The binder, a nanobody, covered a patch of large ribosomal subunit protein uL22 from Syntrophus aciditrophicus where a partly hydrophobic helical surface runs into a polar loop. All structures and effects on binding described here were computed estimates, untested by experiment.

Target sequence: MEAKATAKYIRISPQKARLVVDLIRGKKVDDAREILNYSRKRSGQIVGKVLKSAFANAVQNPNIDEKILFVKEIFVDQGPSMKRWRARAQGRAASIKKRMSHITVILDEK

Starting nanobody: DVQLQESGGGLVQAGGSLRLSCAASGSSIRDYTVGWWRQAPGKEREFVARIGSFDIIVLADSVKGRFTISIDSAENTLALQMNRLKPEDTAVYYCFARNGVDYWGQGTQVTVSS

Predicted structure:
Amino acid sequence: MEAKATAKYIRISPQKARLVVDLIRGKKVDDAREILNYSRKRSGQIVGKVLKSAFANAVQNPNIDEKILFVKEIFVDQGPSMKRWRARAQGRAASIKKRMSHITVILDEK
Amino acid sequence: DVQLQESGGGLVQAGGSLRLSCAASGSSIRDYTVGWWRQAPGKEREFVARIGSFDIIVLADSVKGRFTISIDSAENTLALQMNRLKPEDTAVYYCFARNGVDYWGQGTQVTVSS
């Protein structure tokens, strides 16, 4: 029984997000939650919210055994980039590209 | 293994309230997804309520707004507060715990008279 959640347009680079998602791939939900709670990074909090959303979707089925739910798949897709302009000396502007991510969590039993 | 014992069932008039309790022994109730199912005569066992990880509570639509589920970790007990009871709530109520394997109590009868 698969359950899925996706968070789109997250203001975090895909590279930074992938460091966190790789830590919990394949873990039981309770173990993944502990790993993310120990992290003090904003990325850990973001991934934790996506995990909670997927879990909430899974437990809508009253027959599911939530204690054996595990992170079957988790991945980060690159979202749109945003350009930001920063003023510099001599009246010139420099472009700064801000990347976004889409984070998907898929849970299953066992 | 966990052993589950229900109590608090009985006869009550429609509109009344009951509080069911489920005492767990042998293991911590926090190691399980715990909840309540019920079975009326001639019907299949149906889901009532559960509480689990993230303290997420799920209630059957038929009992939302009337029933409340809670855990007392210090007493290792699960409770179901049932308000505004209807004759349709008449059933044997079973405590359950799940962690890879299902454990069930013996059941407690709740009878709601009109």

Residues are numbered sequentially along each chain, without an antibody scheme. At the start, the nanobody's CDR2 residues Phe54, Ile56 and Val58 lay on the target's helices, and framework residues Trp37 and Phe47 met the target's Pro62. Thr33 in CDR1, Arg50 and Ser53 in CDR2, and the CDR3 loop made polar contacts with the target's loop, Pro62 to Lys67. Each design introduced substitutions into the best design so far.

Predicted binding after Tyr32 to Leu in CDR1 and Arg98 to Tyr in CDR3 was reduced. The complex could not be modelled reliably. Tyr32 had only grazed the target's Lys67, whereas Arg98 had hydrogen-bonded to the target backbone at Pro62, Asn63 and Ile64, making its loss the likelier cause.

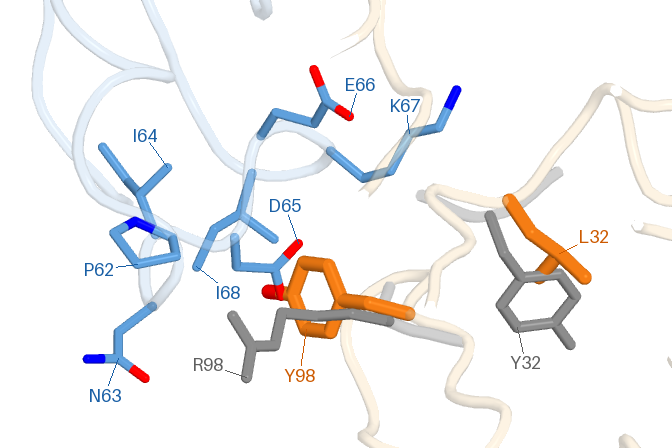
Tyr32 to Leu and Arg98 to Tyr, laid onto the earlier pose near target Pro62 to Ile68, with old side chains gray, new ones orange and target residues blue. In every panel, a dashed line is a polar contact in that particular model; the text goes by what most predictions agree on, which may be fewer bonds.

With Ser53 to Arg in place, the binder was predicted to roughly match the best design so far. Serine's hydrogen bond to the target's Asp30 gave way to salt bridges with Asp30 and Glu66. The cost of desolvating these charges may have cancelled the gain, and serine stayed.

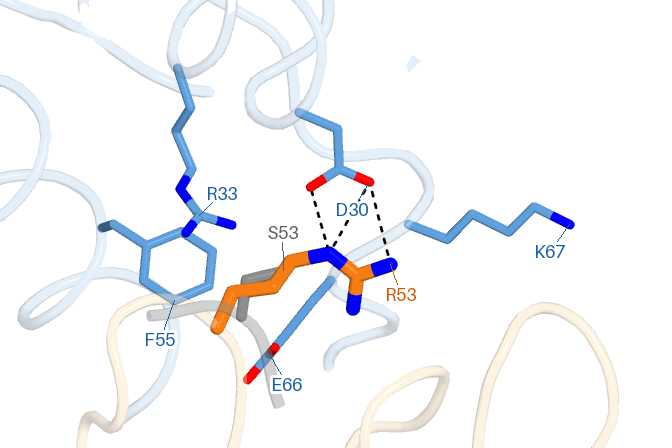
Ser53 to Arg beside target Asp30, Phe55 and Glu66.

With Arg98 to Phe and Asn99 to Gly, computed affinity fell. No dependable pose emerged. Phenylalanine cannot donate arginine's hydrogen bonds, and glycine removed the side chain that had rested against the target's Lys67; either could have mattered.

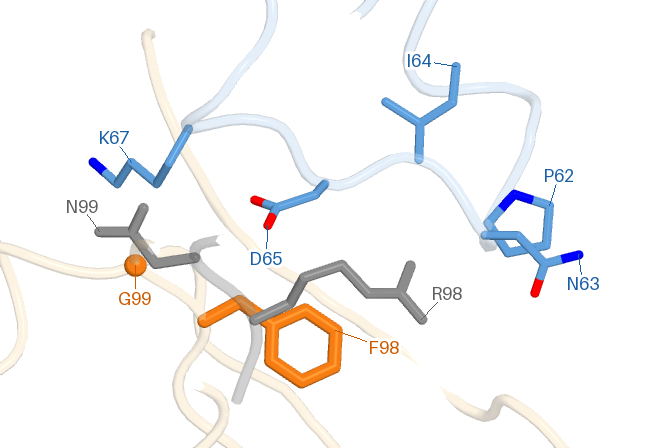
Arg98 to Phe and Asn99 to Gly near target Pro62 to Asp65 and Lys67.

Following Thr33 to Arg and Ile51 to Asn, the target was expected to be bound far worse. The binder's placement was uncertain. Thr33 had hydrogen-bonded to the target's Glu66, while Ile51 had no consistent target contact and may have supported CDR2 from within.

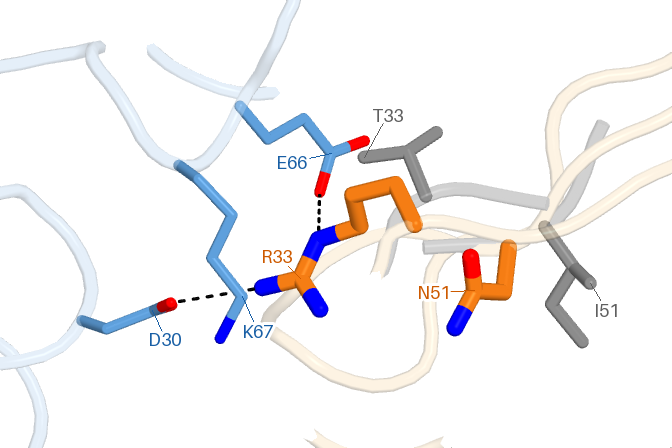
Thr33 to Arg and Ile51 to Asn, with target Asp30, Glu66 and Lys67.

Modelled binding after Arg30 to Ala in CDR1 and Phe54 to Trp improved. Tryptophan kept phenylalanine's contacts with the target's Val29, Arg33, Lys52 and Phe55 and also reached Leu51, suggesting that the larger ring filled this patch better. Arg30 had merely brushed the target's like-charged Lys67, to which Ala30 now made a backbone hydrogen bond. Although Arg50 lost its salt bridge to the target's Glu66, the pair was carried forward, with the credit undivided.

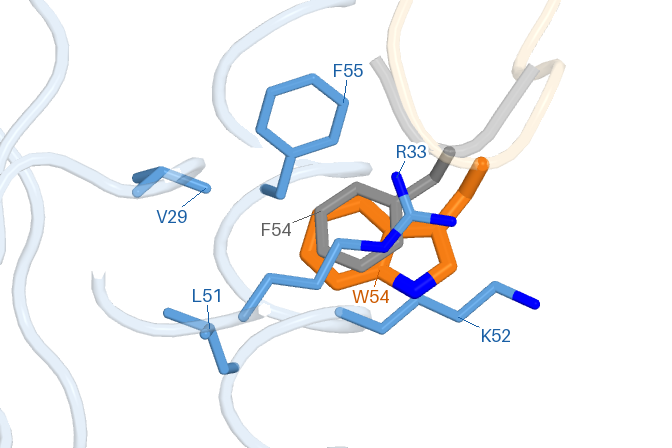
Phe54 to Trp among target Val29, Arg33, Leu51, Lys52 and Phe55.

With Trp54 to Tyr and Asn99 to Trp in place, the binder was predicted to fall far short of the best design so far. Tyrosine lost the target's Val29 and Leu51, while Trp99 touched only Lys67, as asparagine had. Poorer hydrophobic coverage was a plausible cause, though Ala30 also lost its hydrogen bond.

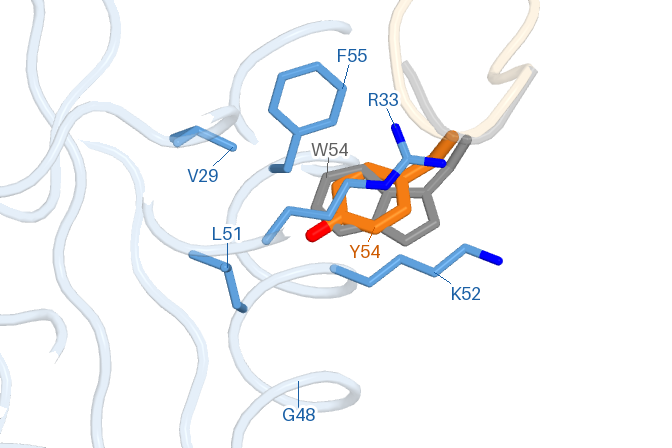
Trp54 to Tyr beside target Val29, Arg33, Leu51, Lys52 and Phe55.

With Arg50 to Lys, computed affinity rose. Arginine had hydrogen-bonded to the target backbone at Val59, Asn61, Pro62 and Ile64. Lysine kept the bonds to Val59 and Asn61 and restored the salt bridge to Glu66, while the binder's Arg98 gained a bond to Pro62. The slimmer side chain perhaps fitted better beside the loop, and it was kept.

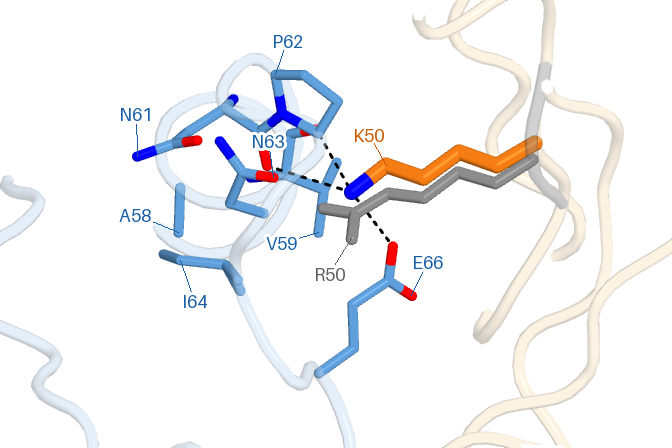
Arg50 to Lys near target Val59, Asn61, Pro62, Ile64 and Glu66.

Following Ala30 to Trp and Trp54 to Met, the target was expected to be bound far worse. Trp30 made a backbone hydrogen bond to the target's Lys67, but methionine, flexible and without a broad ring, lost the target's Val29. Hydrogen bonds from the binder's Thr33 and Arg98 also disappeared, so the damage may have spread across the interface.

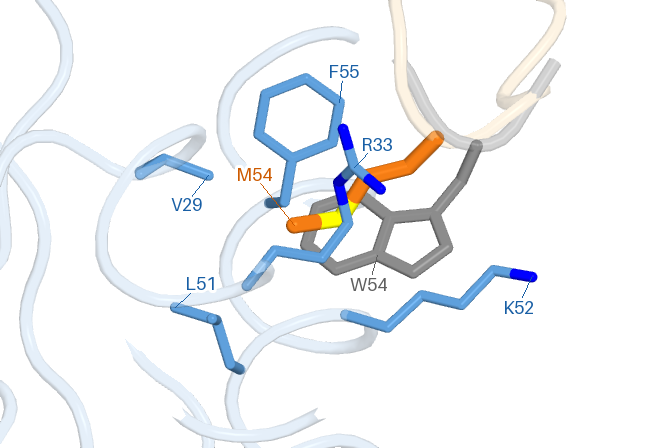
Trp54 to Met beside target Val29, Arg33, Leu51, Lys52 and Phe55.

Predicted binding after Thr33 to Arg alone was greatly reduced. A salt bridge replaced threonine's hydrogen bond to the target's Glu66, but the new charge sat close to the target's Lys67, which lost contact with the binder's Asn99. With the binder's Lys50 already paired with Glu66, positive charge was probably too crowded.

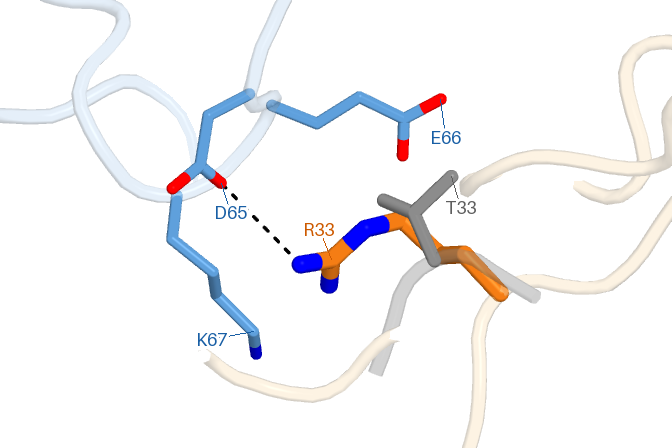
Thr33 to Arg near target Asp65, Glu66 and Lys67.

With Thr33 to Arg and Ile56 to Asn in place, the binder was predicted to do far worse than the best design so far. The model gave no trustworthy arrangement. Beyond the arginine's known penalty, a polar side chain replaced the isoleucine that had covered the target's Lys52, Phe55 and Ala56.

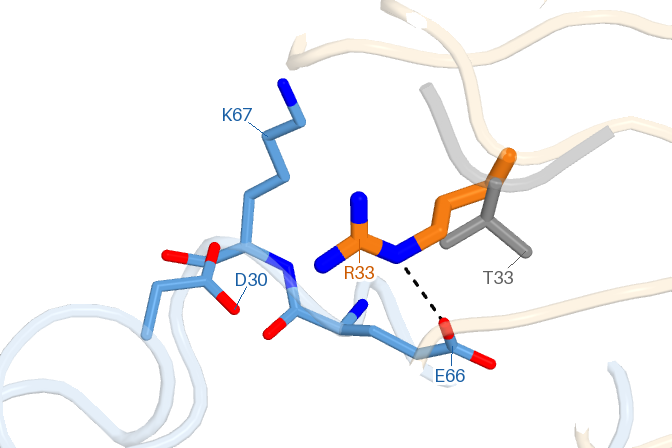
Thr33 to Arg, with target Asp30, Glu66 and Lys67.

With Asp31 to Glu and Thr33 to Arg, both in CDR1, computed affinity fell sharply. Asp31 had skimmed the target's Lys67, and glutamate found no lasting partner. The arginine bridged to the target's Asp30 and Glu66 but again lay near Lys67. The binder's Lys50 lost its own bridge to Glu66, suggesting that the two competed.

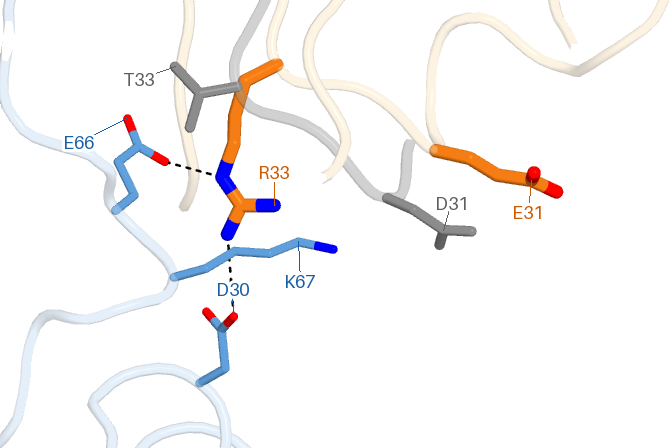
Asp31 to Glu and Thr33 to Arg near target Asp30, Glu66 and Lys67.

Following Trp54 to Phe and Arg98 to Gln, the target was expected to be bound worse. Phenylalanine touched the same target residues as tryptophan. Glutamine stayed against the target's Asp65 but lost the hydrogen bonds to the backbone of Pro62 and Ile64, the more visible deficit, although the smaller ring could also have contributed.

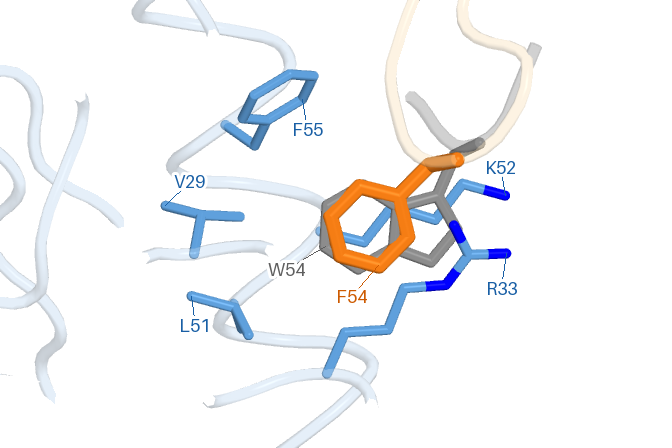
Trp54 to Phe among target Val29, Arg33, Leu51, Lys52 and Phe55.

Modelled binding after Lys50 to Glu and Trp54 to Asp was greatly reduced. The binder could not be positioned with confidence. One carboxylate replaced the salt-bridge partner of the target's Glu66 and the other replaced the ring on its hydrophobic patch, so both were plausibly mismatched.

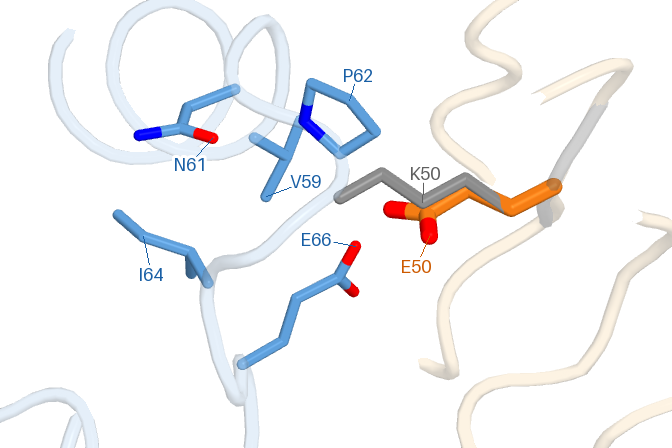
Lys50 to Glu, laid onto the earlier pose near target Val59, Asn61, Pro62, Ile64 and Glu66.

With Ala30 to Asn and Tyr32 to Arg in place, the binder was predicted to perform about as well as the best design so far. The old residues had only grazed the target's Lys67 and the new ones made no persistent contact, consistent with peripheral positions. Neither was adopted.

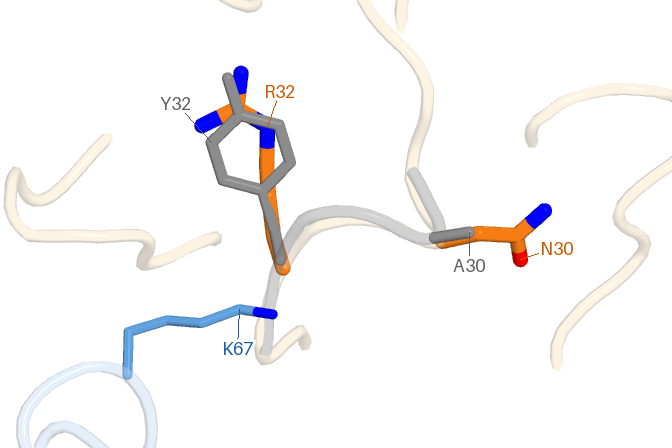
Ala30 to Asn and Tyr32 to Arg near target Lys67.

With Thr33 to Arg and Lys50 to Asn, computed affinity rose, and both were carried forward. Asn50 gave up lysine's hydrogen bonds and salt bridge, only brushing the target's Pro62. The binder's Arg33 lay against the target's Val59 and bridged to Glu66, with no close approach to Lys67's charge, while Ser53 switched its hydrogen bonding from the target's Asp30 to Glu66. Since the same arginine had scored poorly alongside Lys50, the short, neutral asparagine probably freed the space and the acidic partner it needed.

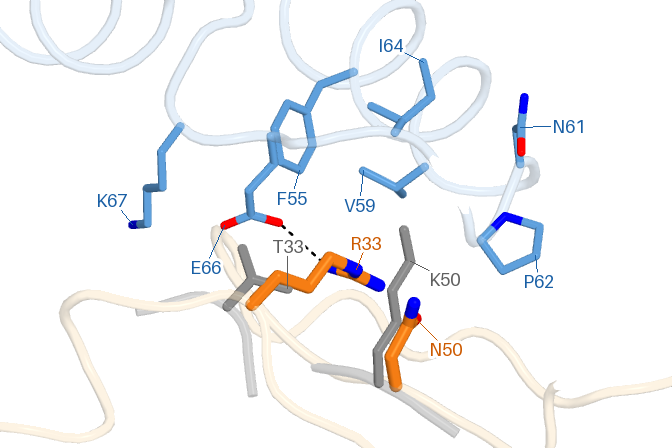
Thr33 to Arg and Lys50 to Asn near target Phe55, Val59, Pro62, Glu66 and Lys67.

Following Arg33 to Thr and Asn99 to Ala, the target was expected to be bound far worse. Threonine hydrogen-bonded to the target's Glu66 but lost the salt bridge and the Val59 contact, and Asn50 had no charge to take over. Alanine also made only faint contact with the target's Asp65 and Lys67, so the blame could not be divided.

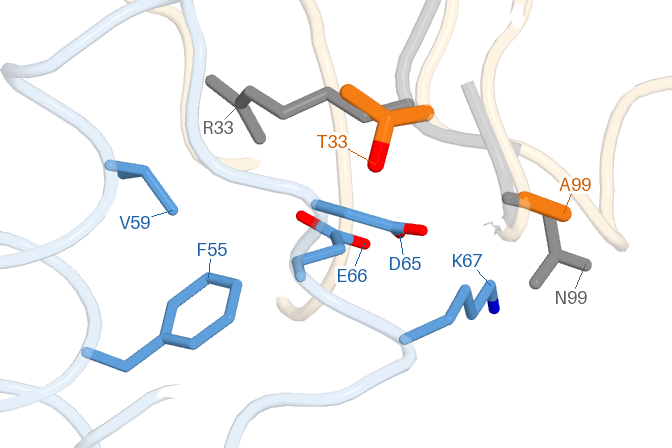
Arg33 to Thr and Asn99 to Ala near target Val59, Asp65, Glu66 and Lys67.

Predicted binding after Ile56 to Arg was reduced. Arginine still touched the target's Phe55 and Ala56 but lost Lys52, and the binder's Arg98 lost its hydrogen bond to the target's Pro62. A positive charge probably suited this hydrophobic spot beside a lysine less well than isoleucine did.

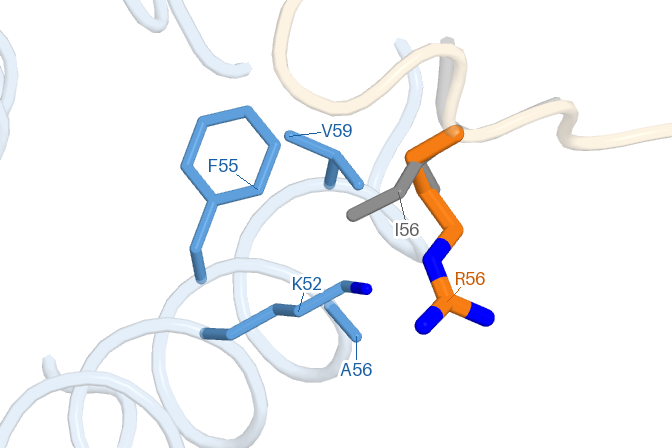
Ile56 to Arg beside target Lys52, Phe55, Ala56 and Val59.

The best design overall carried Arg30 to Ala, Thr33 to Arg, Lys50 to Asn (originally Arg50) and Phe54 to Trp. It was predicted to bind far better than the starting nanobody, through a confidently modelled interface.

Final sequence: DVQLQESGGGLVQAGGSLRLSCAASGSSIADYRVGWWRQAPGKEREFVANIGSWDIIVLADSVKGRFTISIDSAENTLALQMNRLKPEDTAVYYCFARNGVDYWGQGTQVTVSS

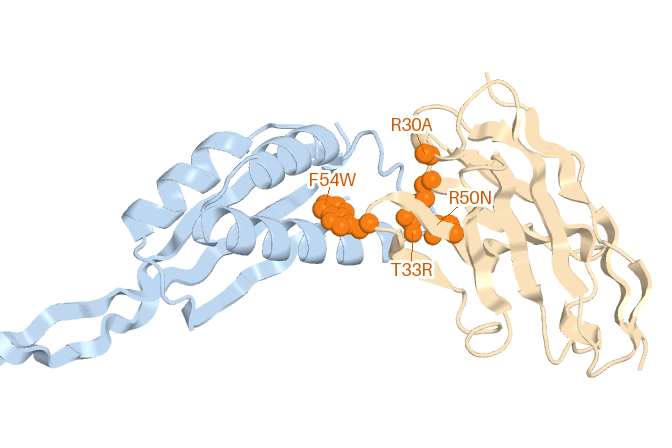
The whole final complex, with the target pale blue, the binder pale orange and side chains that differ from the start as orange spheres.

On the target's helices, the predictions favored hydrophobic cover: a large aromatic at binder position 54 over Val29, Arg33, Leu51, Lys52 and Phe55, with aliphatic Ile56 and Val58 alongside. Designs with Tyr, Met, Asp or a return to Phe at 54 all fared worse, though each carried a second substitution. Arginine at 56 was unfavorable on its own.

At the target's loop, the predictions favored a single positive partner for Glu66 from positions 33 and 50, best supplied by Arg33 with a small, neutral Asn50. Ser53 added hydrogen bonds, and the framework aromatics Trp37 and Phe47 covered the target's Pro62. Binder Arg98 bonded to the loop backbone and Asn99 lay against Lys67; no design replacing either improved, although neither was changed alone. Binder positions 30 and 32 appeared more tolerant. The main things to avoid were positive charges at both 33 and 50, a positive charge pressed toward the target's Lys67, and loss of hydrophobic cover around its Phe55.